The starting design is an antibody Fv set against a DUF5666 domain-containing protein from Stygiolobus caldivivus. All structures here are computed, and every change in binding reflects a model's judgment of the interface rather than a measurement.

Target sequence: MFTDKNPLNISENPLPSSNAEPQVKISGRLDKKTGILELDIVSVSTCIIQNVVVTDGNATAYVSNLNSKVINTGTNKITGKVYLVFNNPQCTVQIYTDKGVFMGTVQVILSKK

Starting design: VH: QVQLVQSGAEVKKPGESVKVSCKASGYTDTNAYTHWVRQAPGQGLEWMGWIFLGFLDPQYNEKFKGRVTITADKSTSTAYMELSSLRSEDTAVYYCAREDYDGEYWGQGTTVTVSS VL: DIQMTQSPSSLSASVGDRVTITCKASQNIYRRLAWYQQKPGKAPKLLISSASSLQSGVPSRFSGSGSGTDFTLTISSLQPEDFATYFCQQDFNPPFTFGQGTKVEIK

Predicted starting complex, target first:
């Protein structure tokens, strides 16, 4: 149903109806013990989040419980919950927005508690 | 090979509740979702909700929120779906499905009949 | 909620025919589309995930295509064991809704 083996394809950009080139830089960490995803996002424009997924190339997980569906211009910290546990030390996050699909690398960490 | 075995058929009256069990056996862990899907006679499939077994945190289709409760017991590898305030329209086959890192597995279905 | 509409609702075909079933989403779901086969009295069986990815053990006569809102399941040469009802499901956003189904009957 959702955790299929193929990550979402970036098959098209949103309409270039915005007067800003969407440069959205994404990094973050996923704690595999708690499922807490923390994203550090720098954006040149305001974006409205439609969907966020995390994938390691083998499985894909929906990110729920986002603390905001809005990425503001400048620096953003967005958190969410990922239930599926990934064993790879890195995953790709894909953020689907009204201004395009943006990708970043997420480090999979294990808190020592 | 993972197998899901559901509880037996139920006959209920309107206003009652039903609780369906779904026991997983084989090579299973809690890094998985259990989905609940129903199918009324001659109708399509309807997703009711899911629970992530690691955190026991359910999510529901808004259509059923308030009447459905999805739970699981890690010690018995059993998930449960309880539907309250039953109506004749709730007559359906209820399926559980496990979705994990390795695949997707379905229970055999549980027929629930709601009649006066 | 994302609505999934299948076409046709039913069809009859002969063994060896090429069968095409379509599924339309009410919004862009990219490639987050699964196809299921269901035979009478049985649970659904996942055939295709992510629009075109064939599941292990599924015959190669089954294929899927499409992205965005329009998707197709194709059976290149229908076999007697393929008579069943076929469902699409979107898994882009909860609730993960299904199409109403397409019943395939063998003439």
């Amino acid at each position: 149903m959702f955790t299929d083996k193929n990550p979402l394809n970036i098959s098209e950009n949103p309409l270039p109806s915005s007067n800003a080139e969407p440069q959205v830089k994404i990094s973050g960490r996923l704690d595999k013990k708690t499922g807490i995803l923390e994203l550090d996002i720098v954006s040149v424009s305001t974006c409205i989040i439609q969907n966020v997924v995390v994938t390691d190339g083998n499985a894909t997980a929906y990110v729920s419980n986002l603390n905001s569906k809005v990425i503001n211009t400048g620096t953003n910290k967005i958190t969410g919950k990922v239930y599926l546990v990934f064993n790879n030390p890195q995953c790709t996050v894909q953020i689907y927005t009204d201004k395009g699909v943006f990708m970043g690398t997420v480090q999979v960490i294990l808190s020592k508690k | 090979q993972v197998q899901l075995v559901q509880s037996g058929a139920e006959v209920k009256k309107p206003g009652e509740s039903v609780k369906v069990s779904c026991k997983a056996s084989g090579y299973t862990d809690t890094n998985a979702y259990t989905h609940w899907v129903r199918q009324a006679p001659g109708q399509g499939l309807e997703w009711m909700g899911w629970i992530f077994l690691g955190f026991l945190d359910p999510q529901y289709n808004e259509k059923f929120k308030g009447r459905v409760t999805i739970t699981a017991d890690k010690s018995t590898s059993t998930a449960y779906m309880e539907l309250s305030s039953l109506r004749s329209e709730d007559t359906a086959v209820y399926y559980c499905a496990r979705e994990d890192y390795d695949g997707e597995y379905w229970g055999q279905g549980t027929t629930v009949t709601v009649s006066s | 909620d994302i609505q999934m509409t299948q076409s046709p609702s039913s069809l009859s075909a002969s063994v060896g025919d090429r069968v095409t079933i379509t599924c339309k989403a009410s919004q862009n779901i990219y490639r987050r589309l699964a196809w299921y086969q269901q035979k009478p009295g049985k649970a659904p069986k996942l055939l295709i995930s992510s629009a075109s990815s064939l599941q292990s053990g599924v015959p190669s006569r089954f294929s899927g295509s499409g992205s965005g809102t329009d998707f197709t399941l194709t059976i290149s040469s229908l076999q007697p064991e393929d008579f069943a009802t076929y469902f699409c499901q979107q898994d882009f956003n909860p609730p993960f809704t299904f199409g109403q189904g397409t019943k395939v009957e063998i003439k």

Heavy and light chain residues carry the prefixes H: and L:, and target residues have none. Numbering is sequential along each chain.

The target's N-terminal segment lies between the two antibody chains. H:E99 hydrogen-bonds to F2 and T3, while L:R32 and L:S50 hold D4. On one side, CDR-H1 and CDR-H2 surround the loop bearing Y83. On the other, CDR-L1 and CDR-L3 rest on strand residues N51, Y62, Y96 and V101. Each variant is compared with the baseline, the best design so far, which is initially this one.

## Variant 1: H:N31D + H:F55D

H:N31D + H:F55D is predicted to be strongly unfavorable for binding. In the baseline, H:N31 in CDR-H1 hydrogen-bonds to the V85 backbone, and H:F55 in CDR-H2 lies against K81 and Y83. The variant cannot be placed reliably on the target. Aspartate lacks both asparagine's donor group and phenylalanine's broad surface, so either loss could matter.

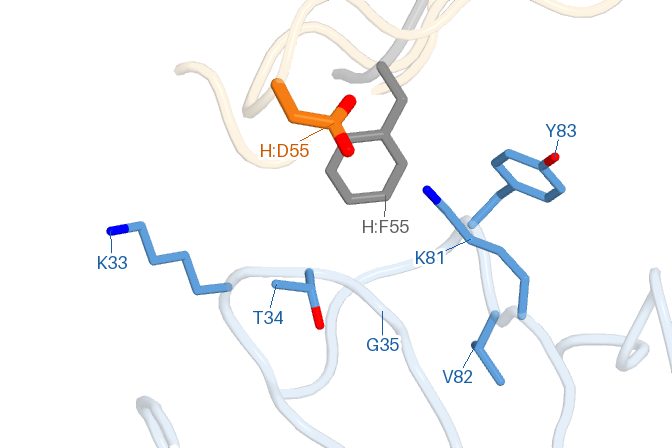
H:F55D beside target K81 and Y83, with the old side chain gray, the new one orange and target residues blue. Here and below, any dashes link polar atoms that lie close in one sampled model; the text follows the consensus of the predictions, so the two can differ.

## Variant 2: L:S50K + L:F92T

Modelled with the target, L:S50K + L:F92T appears to be a much weaker binder. L:S50 in CDR-L2 hydrogen-bonds to D4 and the N6 backbone, while L:F92 in CDR-L3 meets N51 through packing and a backbone hydrogen bond. No dependable pose emerges. Lysine complements D4 in charge but may be too long here, and threonine covers less surface than phenylalanine.

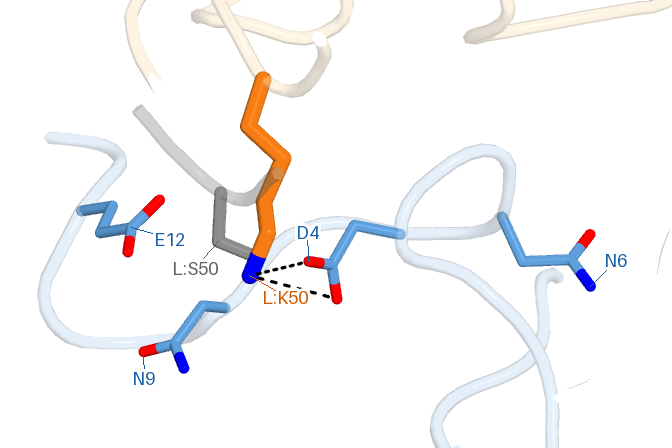
L:S50K near target D4, N6 and N9.

## Variant 3: H:D100E + L:R32S

H:D100E + L:R32S is expected to engage the target far less strongly than the baseline does. H:D100 in CDR-H3 only grazes T3, whereas L:R32 in CDR-L1 forms a salt bridge with D4. The new arrangement is uncertain. Serine may leave a gap where arginine reached the target, though the longer heavy-chain acid could also contribute.

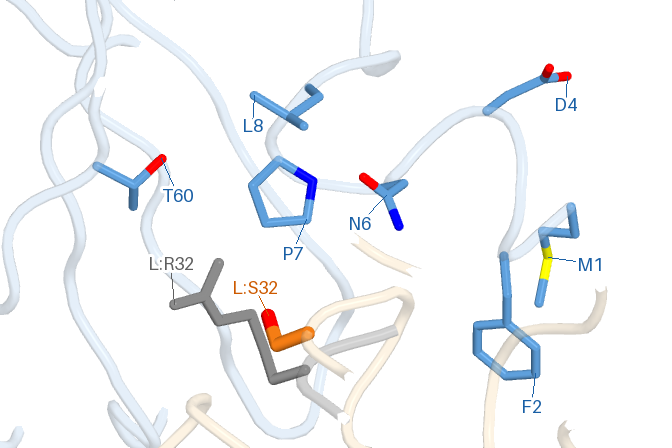
L:R32S near target D4, N6 and P7.

## Variant 4: L:R31T + L:D91E

The prediction classes L:R31T + L:D91E as affinity-reducing. In CDR-L1, arginine's packing on N9 dwindles to a slight touch with threonine. In CDR-L3, L:D91 lies against F2, but glutamate shifts to M1 and brings its negative charge close to D4. H:E99 also loses its hydrogen bond to the F2 backbone. Charge repulsion is a plausible cause, although the pair does not isolate it.

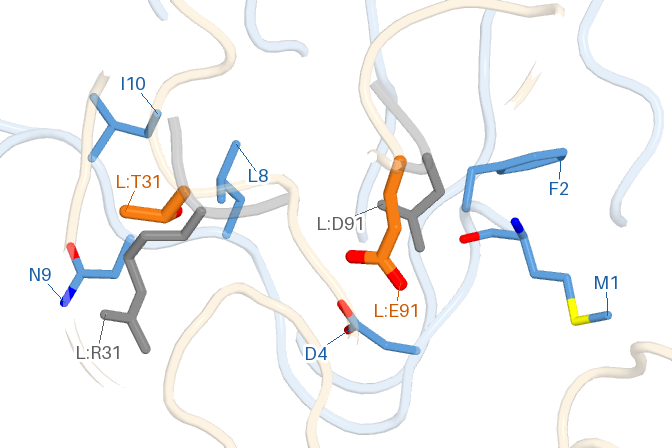
L:D91E and L:R31T with target M1, F2, D4 and N9.

## Variant 5: L:N93F

L:N93F is computed to be unfavorable for binding. L:N93 in CDR-L3 only brushes Q50, N51 and Y62, and with phenylalanine the model finds no convincing placement. Such light contacts do not explain the loss, though the ring may be hard to accommodate.

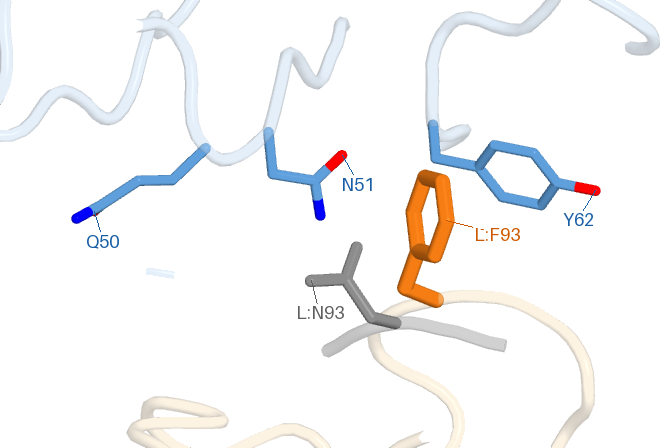
L:N93F beside target Q50, N51 and Y62.

## Variant 6: H:Y33F

The modelled H:Y33F variant looks like a much weaker binder. H:Y33 in CDR-H1 packs against Y83, and the mutant's pose is unresolved. Phenylalanine keeps the ring and removes only the hydroxyl, which suggests that this polar tip matters in a way the packing contact does not reveal.

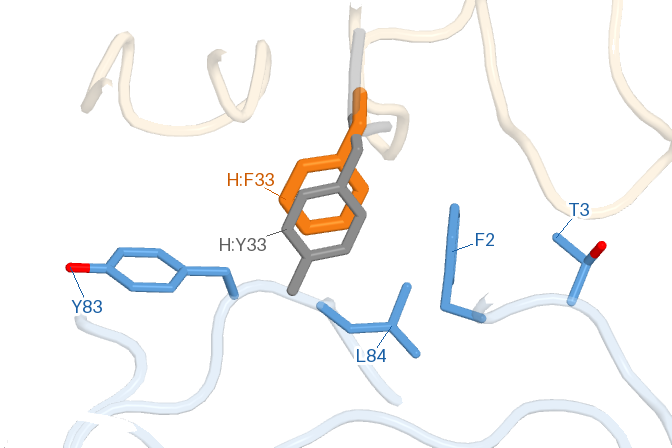
H:Y33F near target F2, Y83 and L84.

## Variant 7: H:Y33W + H:A97G

H:Y33W + H:A97G is predicted to hold the target far less well than the baseline, and it yields no trustworthy pose. Tryptophan puts a larger ring, again without a hydroxyl, at the Y83 contact. H:A97 hardly reaches M1, but glycine could loosen the base of CDR-H3. Either might be responsible.

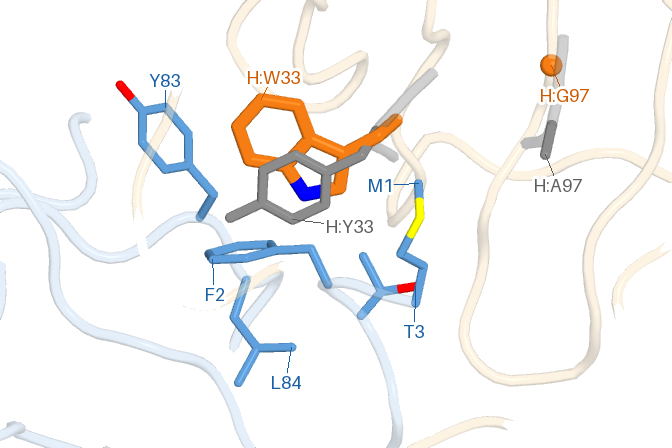
H:Y33W and H:A97G with target M1, F2 and Y83.

## Variant 8: H:F55R + L:N93D

H:F55R + L:N93D sharply reduces predicted affinity. Arginine replaces the ring against K81 and Y83, possibly putting like charges together, while aspartate adds a charge at the light contact with Q50, N51 and Y62. The binder's position is too uncertain to test either idea.

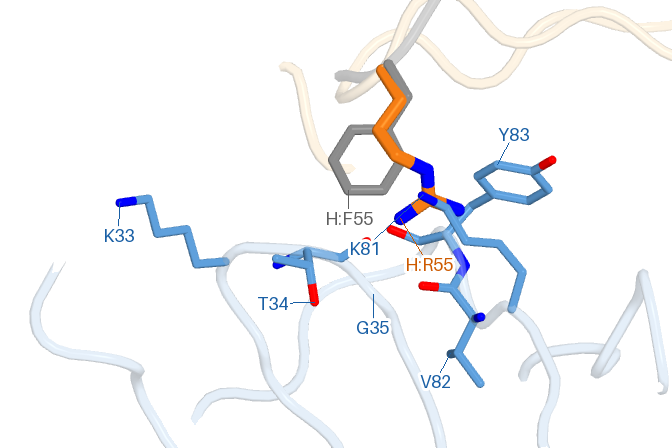
H:F55R near target K81 and Y83, with the variant laid onto the baseline's pose.

## Variant 9: L:N93S

L:N93S is predicted to be very unfavorable for binding, with no settled pose. Serine is small and polar, so bulk cannot be the general problem beside Q50, N51 and Y62. Asparagine may instead support the shape of CDR-L3 or offer hydrogen bonding that the replacements cannot match.

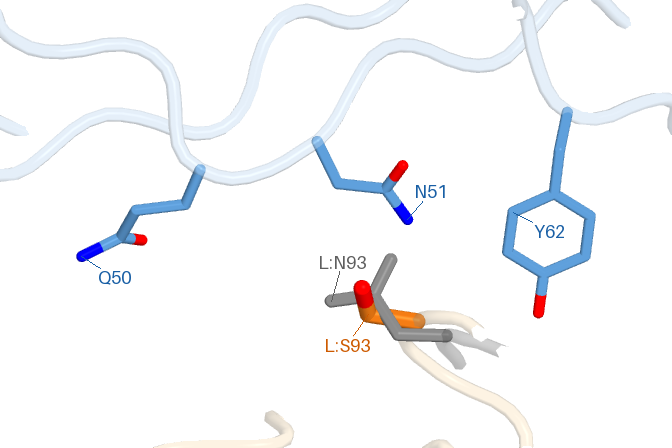
L:N93S beside target Q50, N51 and Y62.

## Variant 10: L:F92N + L:N93L

In the model, L:F92N + L:N93L seems a far weaker binder and cannot be positioned reliably. The pair removes the ring that covers N51 and makes the neighboring position nonpolar. Their effects cannot be separated, but the result fits the earlier sensitivity of L:N93.

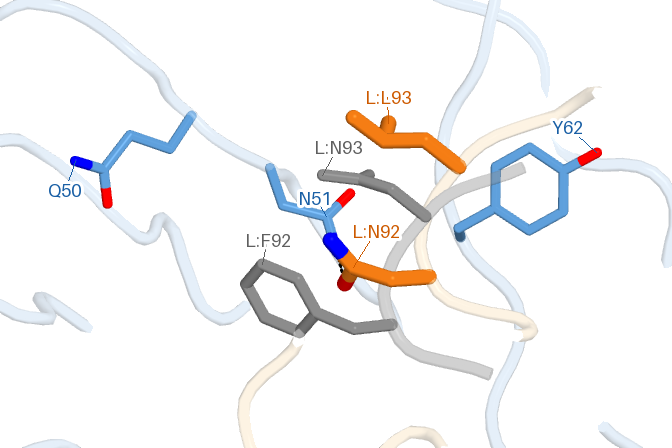
L:F92N and L:N93L facing target Q50, N51 and Y62.

## Variant 11: H:F55T + H:D57L

H:F55T + H:D57L is expected to bind much less strongly than the baseline. Both CDR-H2 residues pack against Y83, and H:D57 also hydrogen-bonds to it. No clear pose results. Threonine offers less surface and leucine's side chain cannot hydrogen-bond, so the pair probably weakens the hold on this loop.

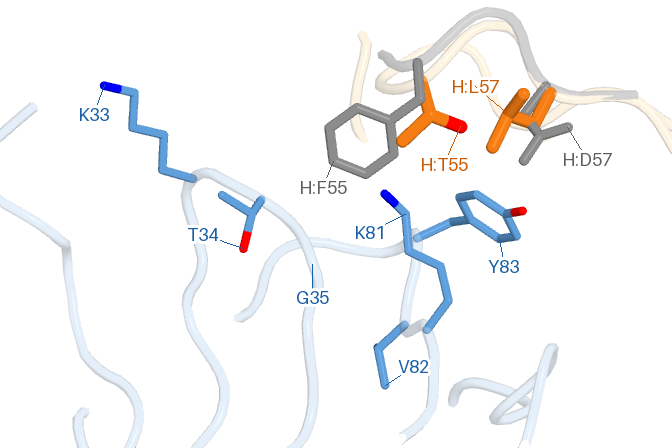
H:F55T and H:D57L near target K81 and Y83, with the variant laid onto the baseline's pose.

## Variant 12: H:E99R + L:N28R

H:E99R + L:N28R comes out as strongly affinity-reducing in the prediction, and its placement is doubtful. H:E99 in CDR-H3 accepts hydrogen bonds from the F2 and T3 backbone and also bonds to the T3 side chain. Arginine cannot act as that acceptor. L:N28 in CDR-L1 has no consistent target contact, making the charge reversal the likelier cause, though not an isolated one.

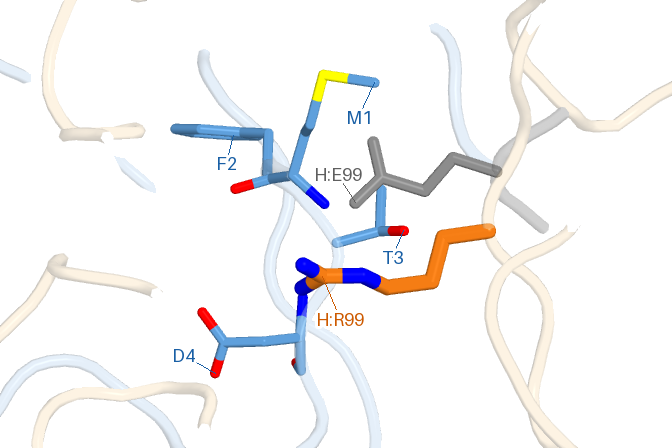
H:E99R near target M1, F2, T3 and D4, with the variant laid onto the baseline's pose.

## Variant 13: L:D91M

L:D91M is predicted to be favorable for binding and becomes the baseline. Aspartate packs on F2, whereas methionine only skims M1, so added packing here does not explain the gain. Removing a negative charge near D4 and these nonpolar residues may help, consistent with the glutamate in variant 4.

The heavy chain also adjusts. H:Y33 gains a hydrogen bond to the Y83 backbone, H:F55 reaches K33, and H:D57 trades its Y83 hydrogen bond for a salt bridge with K81.

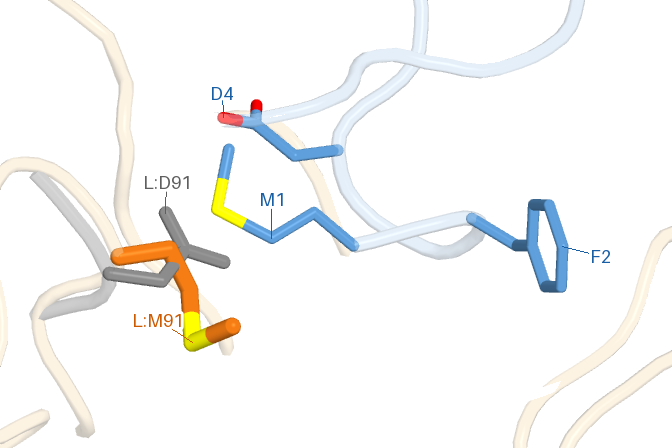
L:D91M with target M1, F2 and D4.

## Variant 14: H:A32W

Modelled on the new baseline, H:A32W appears to be a much weaker binder. H:A32 in CDR-H1 makes only glancing contact with F2, and the tryptophan variant has no reliable pose. So large a ring may crowd the interface or displace neighboring H:Y33.

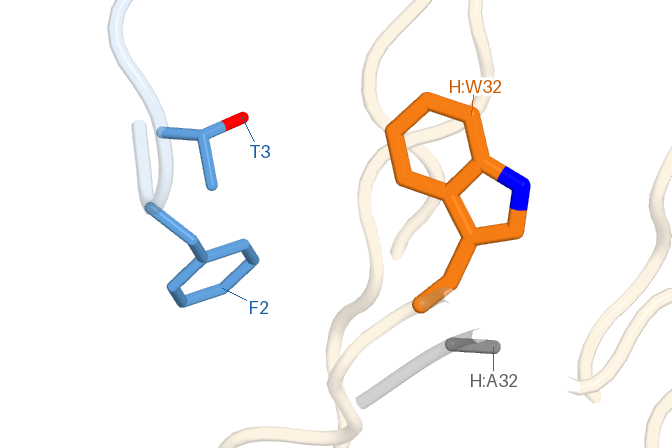
H:A32W near target F2 and T3.

## Variant 15: H:Y33L + L:F92I

H:Y33L + L:F92I is computed to engage the target far more weakly than the baseline. H:Y33 now packs on F2 and Y83 and bonds to the Y83 backbone, while L:F92 covers N51 and Y96. The variant's pose is unresolved. Both replacements stay hydrophobic but lose flat rings, and leucine also lacks the hydroxyl highlighted by variant 6.

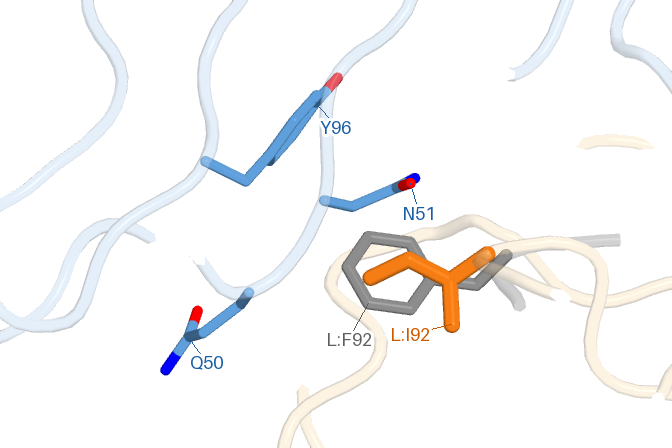
L:F92I beside target Q50, N51 and Y96.

## Variant 16: H:F52R + L:R32K

H:F52R + L:R32K greatly lowers predicted affinity and leaves the pose uncertain. H:F52 in CDR-H2 rests on Y83 and L84, a largely nonpolar patch that probably suits arginine poorly. L:R32 packs on D4 and P7 and forms a salt bridge with D4. Lysine keeps its charge but not its flat end, so either mutation may contribute.

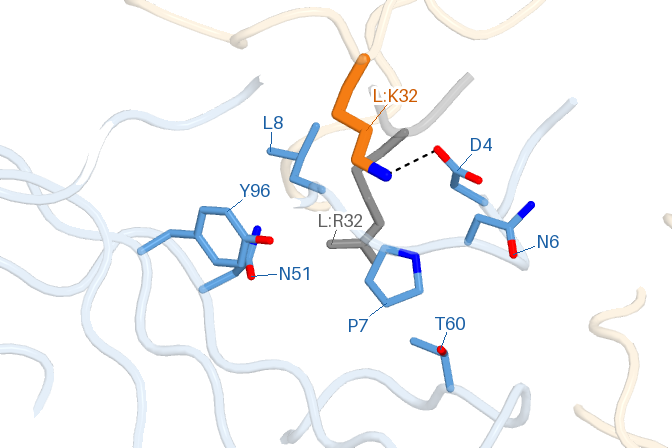
L:R32K near target D4, P7 and Y96.

## Variant 17: L:P94T

L:P94T is predicted to be highly unfavorable for binding. Proline in CDR-L3 packs against Y62, while threonine keeps no lasting target contact. L:N93 also loses a hydrogen bond that it makes to the Q50 backbone in this baseline. Proline's rigid ring probably helps hold its neighbor in place.

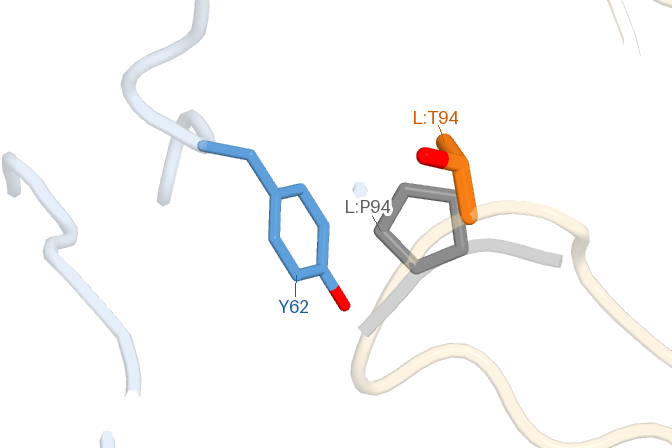
L:P94T near target Y62.

## Variant 18: L:Y30F + L:R32F

Modelled with the target, L:Y30F + L:R32F appears to be a stronger binder and is carried forward. L:F30 retains tyrosine's packing on Y96 and V101. L:F32 gives up the D4 salt bridge, keeps P7, and reaches V53, Y62 and Y96. Filling this hydrophobic patch plausibly outweighs the lost charge pair, something serine and lysine would do poorly, although neither mutation is tested alone.

Elsewhere, H:W50 gains packing on Y62, H:Y101 packs on D56, and H:D57 recovers its Y83 hydrogen bond. H:Q59 loses contact with Y83, L:P94 leaves Y62, and L:N93 loses a hydrogen bond to N51.

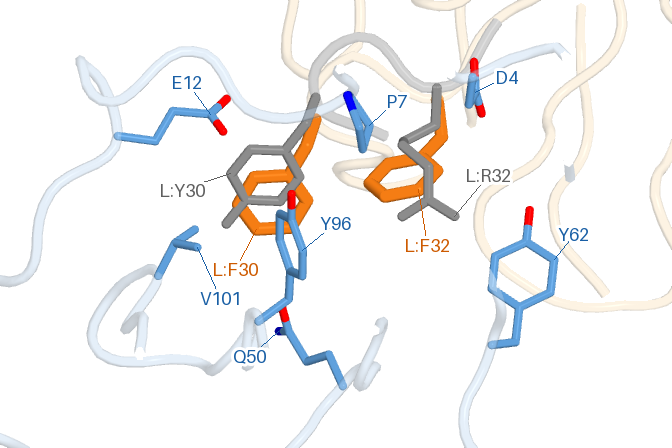
L:R32F and L:Y30F with target D4, P7, Y62, Y96 and V101.

## The resulting design

The best design combines L:Y30F + L:R32F + L:D91M with an unchanged heavy chain. It is predicted to bind far better than the start, with moderate confidence in the modelled interface.

Final design: VH: QVQLVQSGAEVKKPGESVKVSCKASGYTDTNAYTHWVRQAPGQGLEWMGWIFLGFLDPQYNEKFKGRVTITADKSTSTAYMELSSLRSEDTAVYYCAREDYDGEYWGQGTTVTVSS VL: DIQMTQSPSSLSASVGDRVTITCKASQNIFRFLAWYQQKPGKAPKLLISSASSLQSGVPSRFSGSGSGTDFTLTISSLQPEDFATYFCQQMFNPPFTFGQGTKVEIK

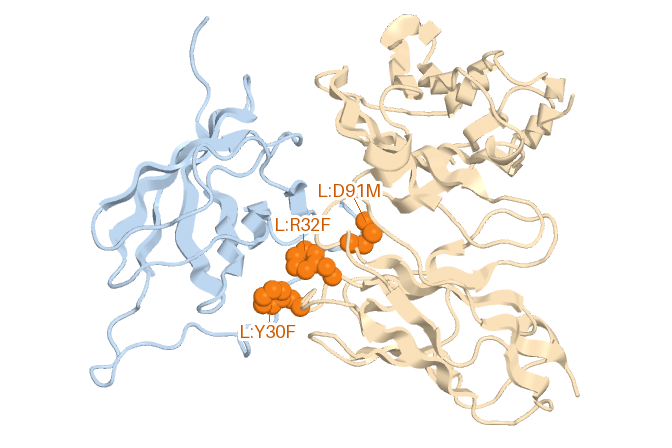
The whole final complex, with the target pale blue, the binder pale orange and side chains that differ from the start as orange spheres.

## What this target wants

Along the target's N-terminal segment, the predictions favor a hydrogen-bond acceptor at H:E99 for F2 and T3, a small polar L:S50 for D4, and an uncharged, nonpolar L:M91 beside M1. Around Y83, they favor the aromatics H:Y33, H:F52 and H:F55, with H:D57 as a polar partner. Only H:Y33 is tested alone among these Y83 contacts, and its hydroxyl appears important.

On the strand surface, the models favor rings: L:F30 on Y96 and V101, L:F32 among P7, V53, Y62 and Y96, and L:F92 over Q50, N51 and Y96. They also favor keeping L:N93 and L:P94, probably for the shape of CDR-L3.

The predictions argue against an acid at light position 91, bulk at H:A32 and, less directly, replacing the rings around Y83 with small or charged side chains. They also suggest that a lightly contacting residue is not necessarily free to change, and that a salt bridge can be given up when good packing takes its place.